# Redesigning a nanobody against a ChrR-like cupin

The target was a ChrR-like cupin domain-containing protein from unclassified Candidatus Rokubacteria, and the starting design was a 121-residue nanobody. The structures and binding effects described here were computed estimates, which only experiments could confirm.

Target sequence: MPADTPRSLFVDVAERPWQERRPGIHWKVLWEEGDRRAVLMRYAPGATIPRHRHLGDEQIFVLEGSVSDDAGTCTHGNYARRPPGCVHAVVSHDGALVLAIMTGATEPVEAVAPDG

Starting nanobody: EVQLVESGGGLVQAGGFLRLSCELRGSILSKAVIAWFRQAPGKEREFVAGMGSTTYYAEFVKGRFTISRDNAKSTVYLQMSSLKPEDTAIYFCARSDGGGTIFTPSDYDYWGRGTQVTVSS

This is the structural model for those sequences.
Amino acid sequence: MPADTPRSLFVDVAERPWQERRPGIHWKVLWEEGDRRAVLMRYAPGATIPRHRHLGDEQIFVLEGSVSDDAGTCTHGNYARRPPGCVHAVVSHDGALVLAIMTGATEPVEAVAPDG
Amino acid sequence: EVQLVESGGGLVQAGGFLRLSCELRGSILSKAVIAWFRQAPGKEREFVAGMGSTTYYAEFVKGRFTISRDNAKSTVYLQMSSLKPEDTAIYFCARSDGGGTIFTPSDYDYWGRGTQVTVSS
């Protein structure tokens, strides 16, 4: 096979480090290219993400537990999509493990810059 | 892969103007959150201005700096006016994937090498 032929990427999830993104929310980056990424997200029970806007697309599949926003709850074995422009706050009452496929950034809504 | 390249720094007299540029490579600017931070000697890196779907400014800017972008050139600008000696610092461009507040260095995942701004009195 020519050396420049694209190949499958296999990821040993146990070898990837958990990174804390906010209190009670960690993720593992499975792969990342430009503005695209796949992450495994872990929510501690009661963990929240305050209101934020998606600048790109997010697709999630819930592996354990559930996550909720104003529009509903995505439980174990189910899928949810956050299209570009989606604004919501997320909570996981009992905790969750979620596979997320994302493009673009998220940004907080109604954020106030600190004094400086 | 993702790279941020700052330019436009230099030496300027108080009251002067500078325009800093930050080119984003390997990512789509219109889907990104980009910010400028600065670090004066002996001080912590501090938020100056940021841009996502809207713009954000530190209070000390007081309307003197304007952040903007040109998506076709994949470049974010910081137009600096009424410069003061206190604005002397290395200015860094940074990109956030999200998940934080956007106002602290820990909210940012990719950093440029910085460009020096020196404002003489």
């Amino acid at each position: 096979m020519p050396a420049d032929t694209p190949r499958s990427l296999f990821v040993d999830v146990a070898e990837r480090p958990w990174q804390e993104r906010r209190p009670g929310i960690h993720w593992k980056v499975l792969w990342e290219e430009g503005d695209r990424r796949a992450v495994l997200m872990r929510y501690a029970p009661g963990a929240t993400i305050p209101r934020h806007r998606h600048l790109g697309d997010e697709q999630i599949f819930v592996l354990e537990g559930s996550v909720s926003d104003d529009a509903g709850t995505c439980t174990h074995g189910n899928y949810a999509r956050r299209p570009p422009g989606c604004v919501h706050a997320v909570v996981s009452h009992d905790g969750a493990l979620v596979l997320a496929i994302m493009t673009g950034a998220t940004e907080p809504v109604e954020a106030v810059a600190p004094d400086g | 892969e993702v790279q941020l390249v700052e330019s436009g720094g230099g030496l300027v007299q108080a009251g002067g103007f500078l325009r800093l540029s930050c080119e984003l490579r390997g990512s789509i600017l219109s889907k990104a959150v980009i910010a400028w931070f600065r670090q004066a000697p002996g001080k912590e890196r501090e938020f100056v201005a940021g841009m996502g779907s809207t713009t954000y400014y530190a209070e000390f800017v007081k309307g003197r700096f304007t952040i903007s972008r040109d998506n076709a050139k994949s470049t974010v600008y910081l137009q600096m006016s009424s410069l003061k000696p206190e604005d002397t610092a290395i200015y860094f461009c940074a990109r956030s994937d999200g998940g934080g507040t956007i106002f602290t260095p820990s909210d940012y995942d990719y950093w440029g090498r910085g460009t020096q701004v020196t404002v003489s009195s």

Residues were numbered sequentially along each chain, without an antibody numbering scheme. Target residues are labelled as such, and all others belong to the nanobody.

The starting design touched the target with all three of its binding loops, or CDRs. In CDR1, I28 rested on target D35, K31 formed a backbone hydrogen bond with target A105, and V33 lay against that same alanine. In CDR2, S53 hydrogen-bonded to target R53 and E107. CDR3 made the most extensive contact: residues 97 to 99 ran past target R21, R22, R37 and T106, while I102 and F103 lay along the target's C-terminal stretch. D109 formed a salt bridge with target R21, and Y110 a hydrogen bond with target E32. Each variant was made from the best design up to that point, called the parent sequence, and compared with it.

1. The first variant combined R95N, I102T, D109L and Y110F, all in CDR3, and was predicted to destabilize binding. In the parent sequence, these residues had supplied, respectively, a hydrogen bond to the backbone of target G34, packing on target P108, the salt bridge to target R21 and the hydrogen bond to target E32. The variant could not be placed reliably on the target, so its contacts were unknown. Disturbing so many interactions at once may have cost too much, but no single change could be blamed. The parent sequence was kept.

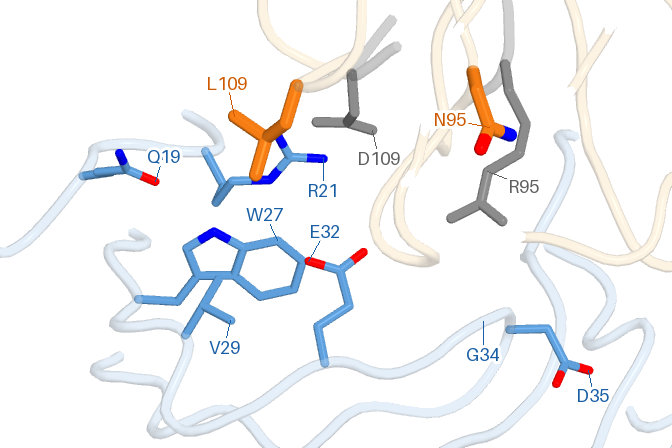
D109L and R95N near target R21, E32 and G34, with old side chains in gray, new ones in orange and target residues in blue. Only one of the repeated predictions is pictured each time, with dashes for its possible hydrogen bonds; the discussion ignores those that don't recur across predictions.

2. When D97F was introduced into CDR3, predicted binding improved. The aspartate had touched target R37, but its negative charge also lay close to that of target E32. Phenylalanine packed against target D35 and R37 and preserved the backbone hydrogen bond with target T106, while Y56 gained a hydrogen bond to target E107. The benefit probably came from relieving the repulsion and adding a broad nonpolar surface. D97F was carried forward.

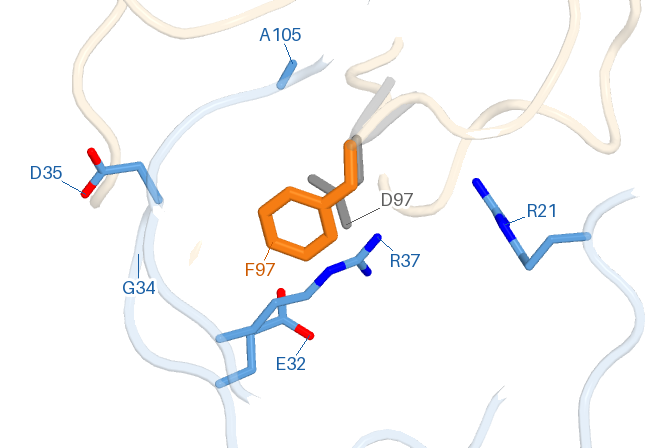
D97F with target E32, D35 and R37.

3. V33F, in CDR1, appeared to leave the predicted affinity higher. Valine had rested on target A105, whereas the larger ring lay against target E107, and F97 picked up a contact with target G104. A glutamate has nonpolar carbons beneath its charged tip, and the ring may have been able to cover them. V33F joined the parent sequence.

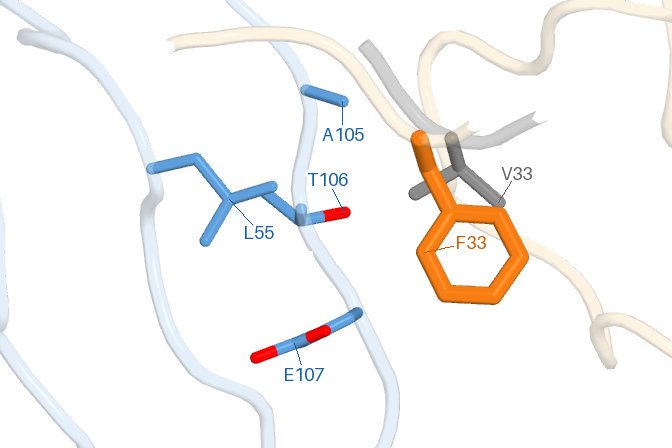
V33F with target A105, T106 and E107.

4. Y110L, at the end of CDR3, seemed not to matter for modelled binding. Leucine could not reproduce the tyrosine's hydrogen bond to target E32 and found no lasting contact of its own. Elsewhere, S27 gained contacts with target G34 and D35, and F97 left target G104. Either the lost bond was worth little or these shifts offset it. The change was not adopted.

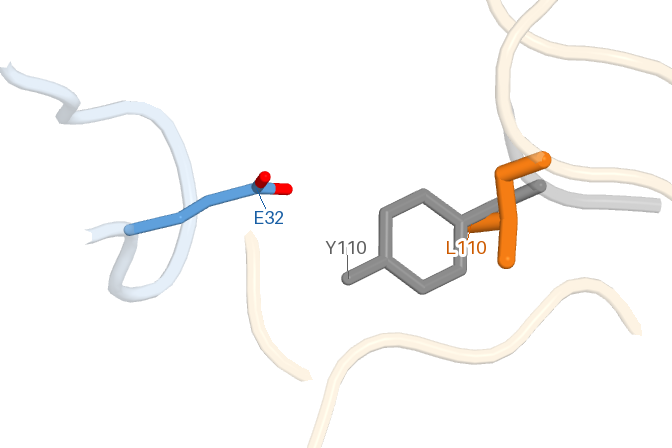
Y110L with target E32.

5. In the presence of S106L, computed binding appeared unaffected. This CDR3 serine had only grazed target R21, and leucine made no consistent contact at all. A hydrophobic side chain presumably offered little where there was no target surface to bury it against. The parent sequence stayed as it was.

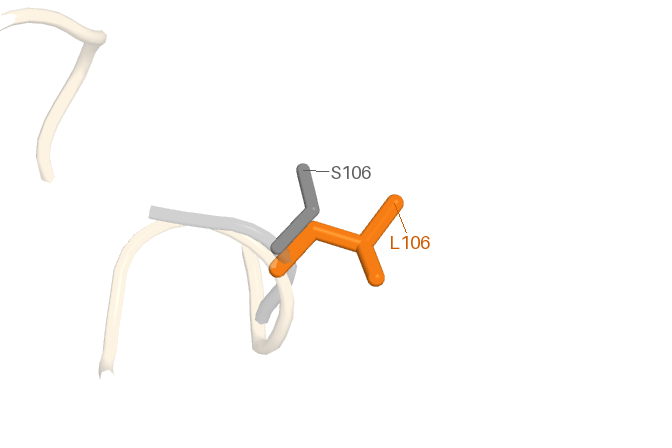
S106L, with no target residue close enough to be drawn.

6. For G99S, in CDR3, the predicted effect on binding was neutral. The glycine backbone had hydrogen-bonded to target R22 and T106. Serine lost those bonds and only brushed these two residues, along with target R21, W27 and I49. F97 also lost its backbone bond to target T106. The contacts did not explain why these losses cost so little, and the change was set aside.

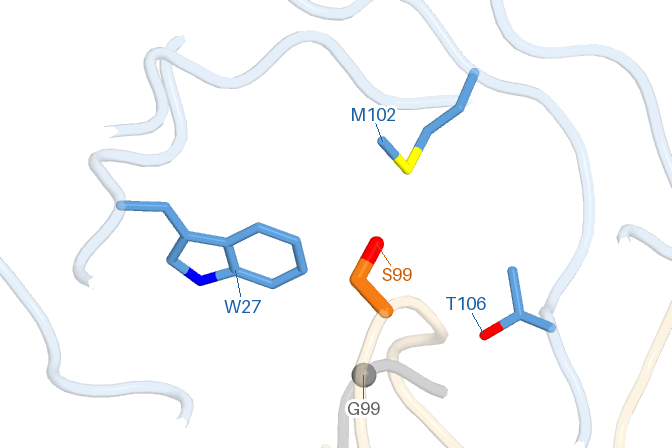
G99S with target W27, M102 and T106.

7. With Y56N introduced into CDR2, binding was expected to stay about the same. Tyrosine had hydrogen-bonded to the backbone of target P108, while the shorter asparagine made only a glancing contact with target A111. That hydrogen bond therefore seemed dispensable in this parent sequence, although nothing was gained by removing it. Y56 was retained.

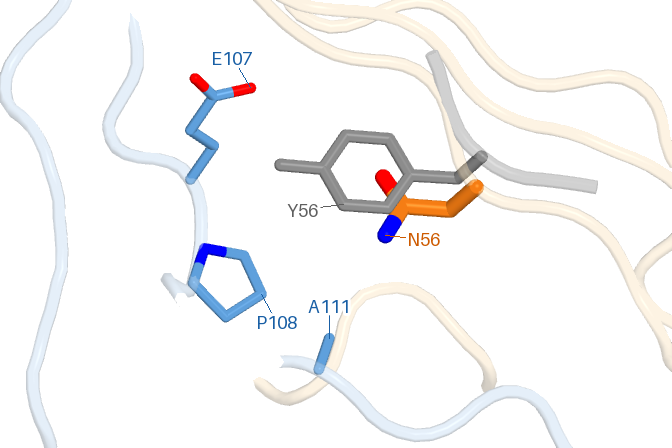
Y56N with target E107, P108 and A111.

8. F97N, in CDR3, left the predicted affinity lower. The ring had been packing against target E32, D35, R37 and G104, with a backbone hydrogen bond to target T106. Asparagine instead touched target W27 and hydrogen-bonded to target R21 and R37. G100 gained a bond to target T106, but G99 lost its bonds to target R22 and T106. Since asparagine is uncharged and resembles aspartate in shape, the result suggested that nonpolar bulk mattered here, beyond the mere absence of a negative charge. F97 stayed.

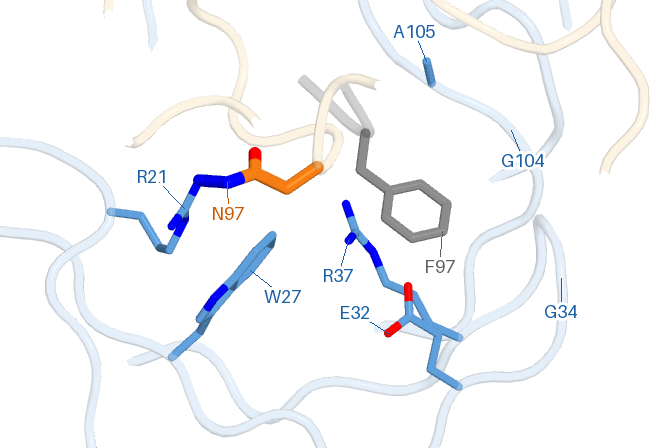
F97N with target R21, W27, E32, R37 and G104.

9. G98Q, in CDR3, seemed to make no difference to computed binding. Glutamine kept the glycine's backbone hydrogen bond to target R21, packed on target W27 and M102, and added a hydrogen bond to target R37. However, G99 lost its bond to target R22, and F97 exchanged contact with target E32 for contact with target M102. There was apparently room for a side chain, but its gains may have been cancelled by the adjustment of its neighbors. Glycine was kept.

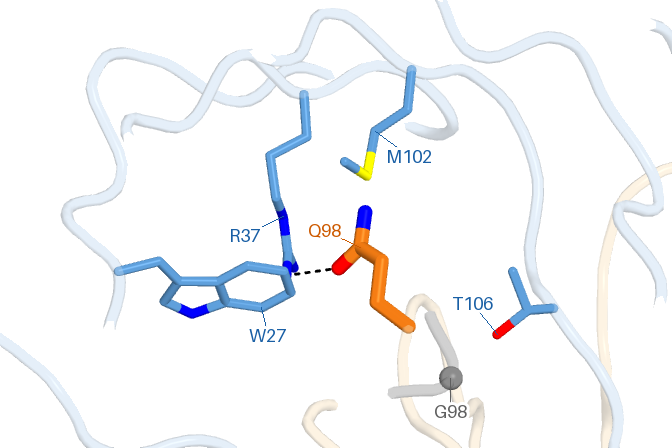
G98Q with target W27, R37, M102 and T106.

10. In the presence of S53G, in CDR2, predicted binding appeared unchanged. Removing the hydroxyl group eliminated side-chain hydrogen bonds to target R53 and E107. The backbone bond to target E107 survived, and Y56 gained packing against that residue. Hydrogen bonds on a protein surface often yield little net energy because water competes for the same groups, which may have applied here. The variant was not taken further.

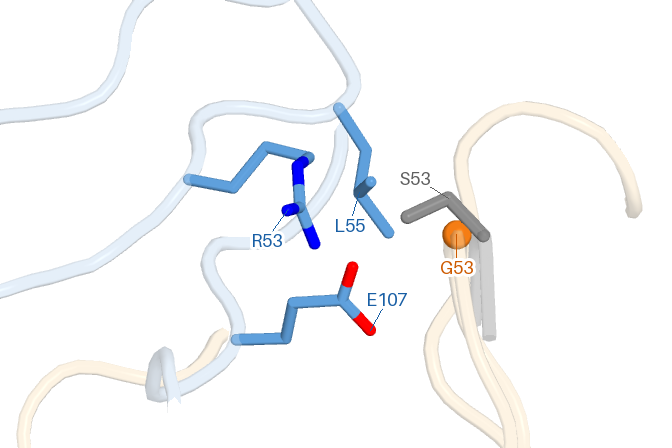
S53G with target R53, L55 and E107.

11. The computed verdict on F103V, in CDR3, was neutral for binding. Phenylalanine had lain across target A111, V112, A113 and P114, and valine maintained none of these contacts. The stretch lies near the end of the target chain and may be too mobile to reward packing. The parent sequence was unchanged.

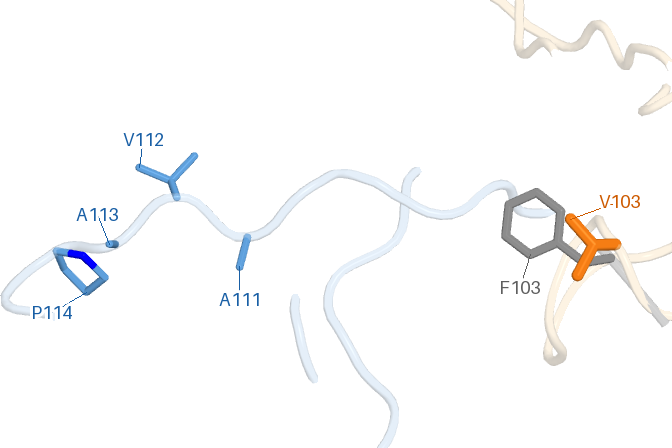
F103V with target A111, V112, A113 and P114.

12. When S96M was introduced into CDR3, predicted binding weakened. Serine had scarcely touched target A105, and methionine made only faint contact with target A105 and T106. The clearer effects were on either side: R95 lost a salt bridge it had formed with target E32, and F97 lost its packing on the same residue. The longer side chain probably displaced the loop without providing useful contact in return. S96 was retained.

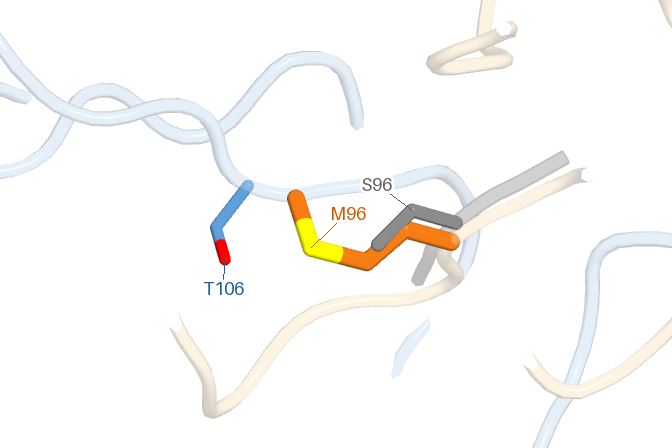
S96M with target T106.

13. K31L, in CDR1, appeared to raise the modelled affinity. Lysine had by then been resting on target T103. Leucine packed on target D35, a contact that I28 gave up, and the backbone hydrogen bond with target A105 persisted. The lysine had formed no salt bridge, so a compact nonpolar side chain may have been easier to bury in its place, though the contacts alone did not settle the matter. K31L was carried forward.

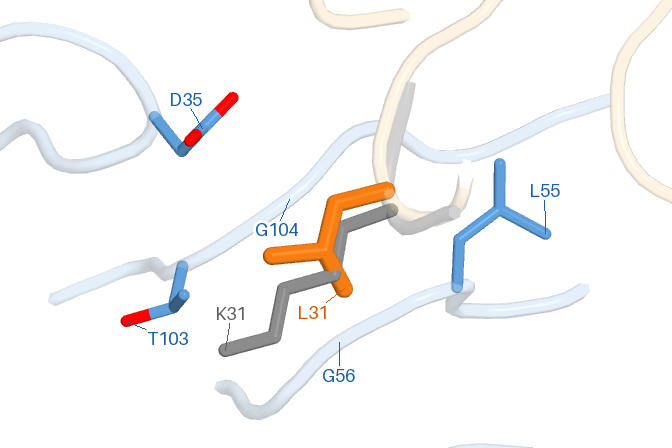
K31L with target D35, T103 and G104.

14. The CDR3 combination of R95Y, F97M, G99Y and F103Y was predicted to help binding. Glycine at 99 had offered only a backbone bond to target T106. Tyrosine kept this, restored the bond to target R22, and reached into a pocket lined by target W27, M41, I49, H52, H54, E58, M102 and T106, where it hydrogen-bonded to target E58. Such a pocket suits a ring with a polar tip. M97 packed on target W27 and R37, giving up the phenylalanine's other contacts but bonding to target R37 through its backbone. Y95 lost the arginine's salt bridge to target E32 and its bond to target G34, and Y103 had no persistent contact with the target's tail. In CDR1, I28 again took over packing on target D35 from L31. Filling the pocket was a plausible source of the gain, especially as the small serine at 99 had brought none, but no change was tested alone. All four entered the parent sequence.

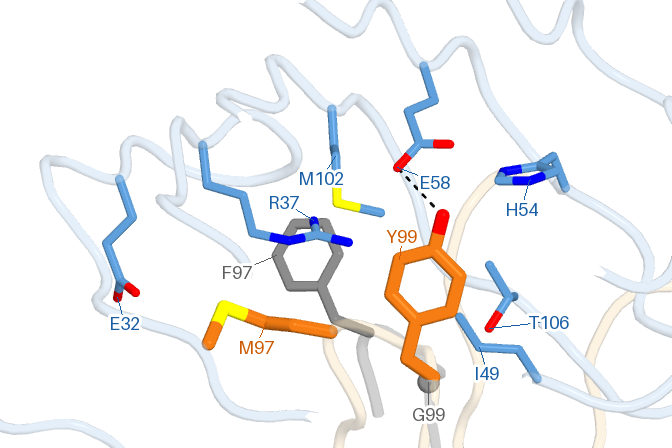
G99Y and F97M with target R37, I49, H54, E58, M102 and T106.

15. In the presence of I102M, in CDR3, computed binding appeared diminished. Both side chains packed on target P108, so the difference showed up elsewhere. Y56 lost its packing and hydrogen bond at target P108, and Y99 lost its packing on target E58. The branched, more rigid isoleucine may have supported the surrounding interface better than flexible methionine did. I102 was kept.

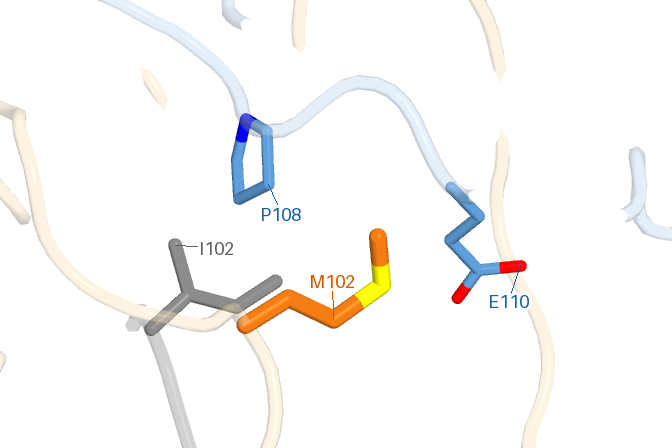
I102M with target P108 and E110.

16. F33I, in CDR1, was predicted to be destabilizing for binding. Isoleucine touched target A105 as well as the phenylalanine's partner, target E107, and Y103 gained contacts with target A111, V112 and A113. However, Y56 lost its hold on target P108, and Y99 no longer packed on target H54. Phenylalanine had now outperformed both valine and isoleucine, which suggested that this site preferred a broad ring to a branched aliphatic group. F33 remained.

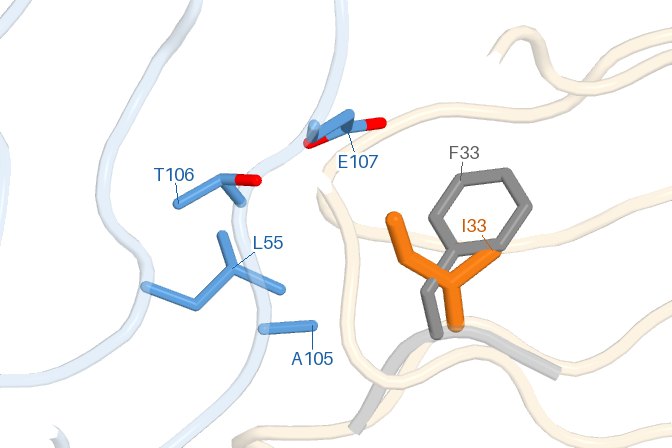
F33I with target A105, T106 and E107.

The best design overall was variant 14, which differed from the start by K31L, V33F, R95Y, D97M, G99Y and F103Y. Its predicted binding was far better than that of the starting nanobody, and its interface was modelled with confidence.

Final nanobody: EVQLVESGGGLVQAGGFLRLSCELRGSILSLAFIAWFRQAPGKEREFVAGMGSTTYYAEFVKGRFTISRDNAKSTVYLQMSSLKPEDTAIYFCAYSMGYGTIYTPSDYDYWGRGTQVTVSS

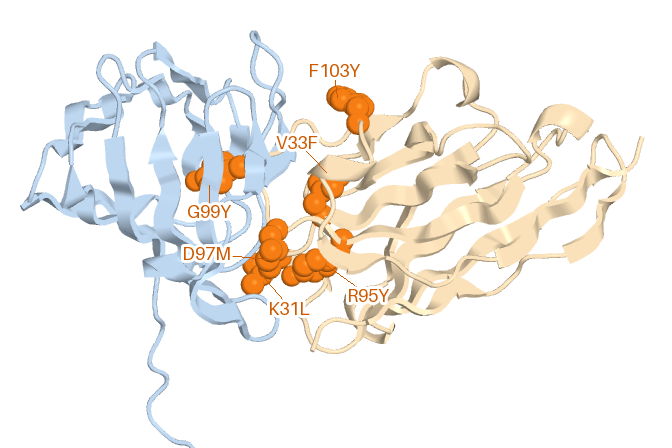
The whole final complex, with the target in pale blue, the nanobody in pale orange and the side chains that differ from the start as orange spheres.

The predictions favored an interface centered on nanobody positions 97 to 99. Position 97 called for a sizeable nonpolar side chain against target R37, either phenylalanine or, in the final combination, methionine. Glycine sufficed at 98, where the backbone bonded to target R21. The best design placed tyrosine at 99, in the pocket containing target W27, H54 and E58, although its individual contribution was not established. Around this center, the models preferred leucine at 31, phenylalanine at 33 against target E107, and isoleucine at 102 against target P108. Positions 53, 56, 103, 106 and 110 tolerated the single substitutions tried, and packing on the target's tail seemed to count for little.

The predictions argued against aspartate or asparagine at 97, valine or isoleucine at 33, methionine at 96 or 102, and the joint replacement of residues 95, 102, 109 and 110 tried here. On the whole, they favored well-fitted nonpolar and aromatic side chains that left the neighboring contacts intact over additional surface hydrogen bonds.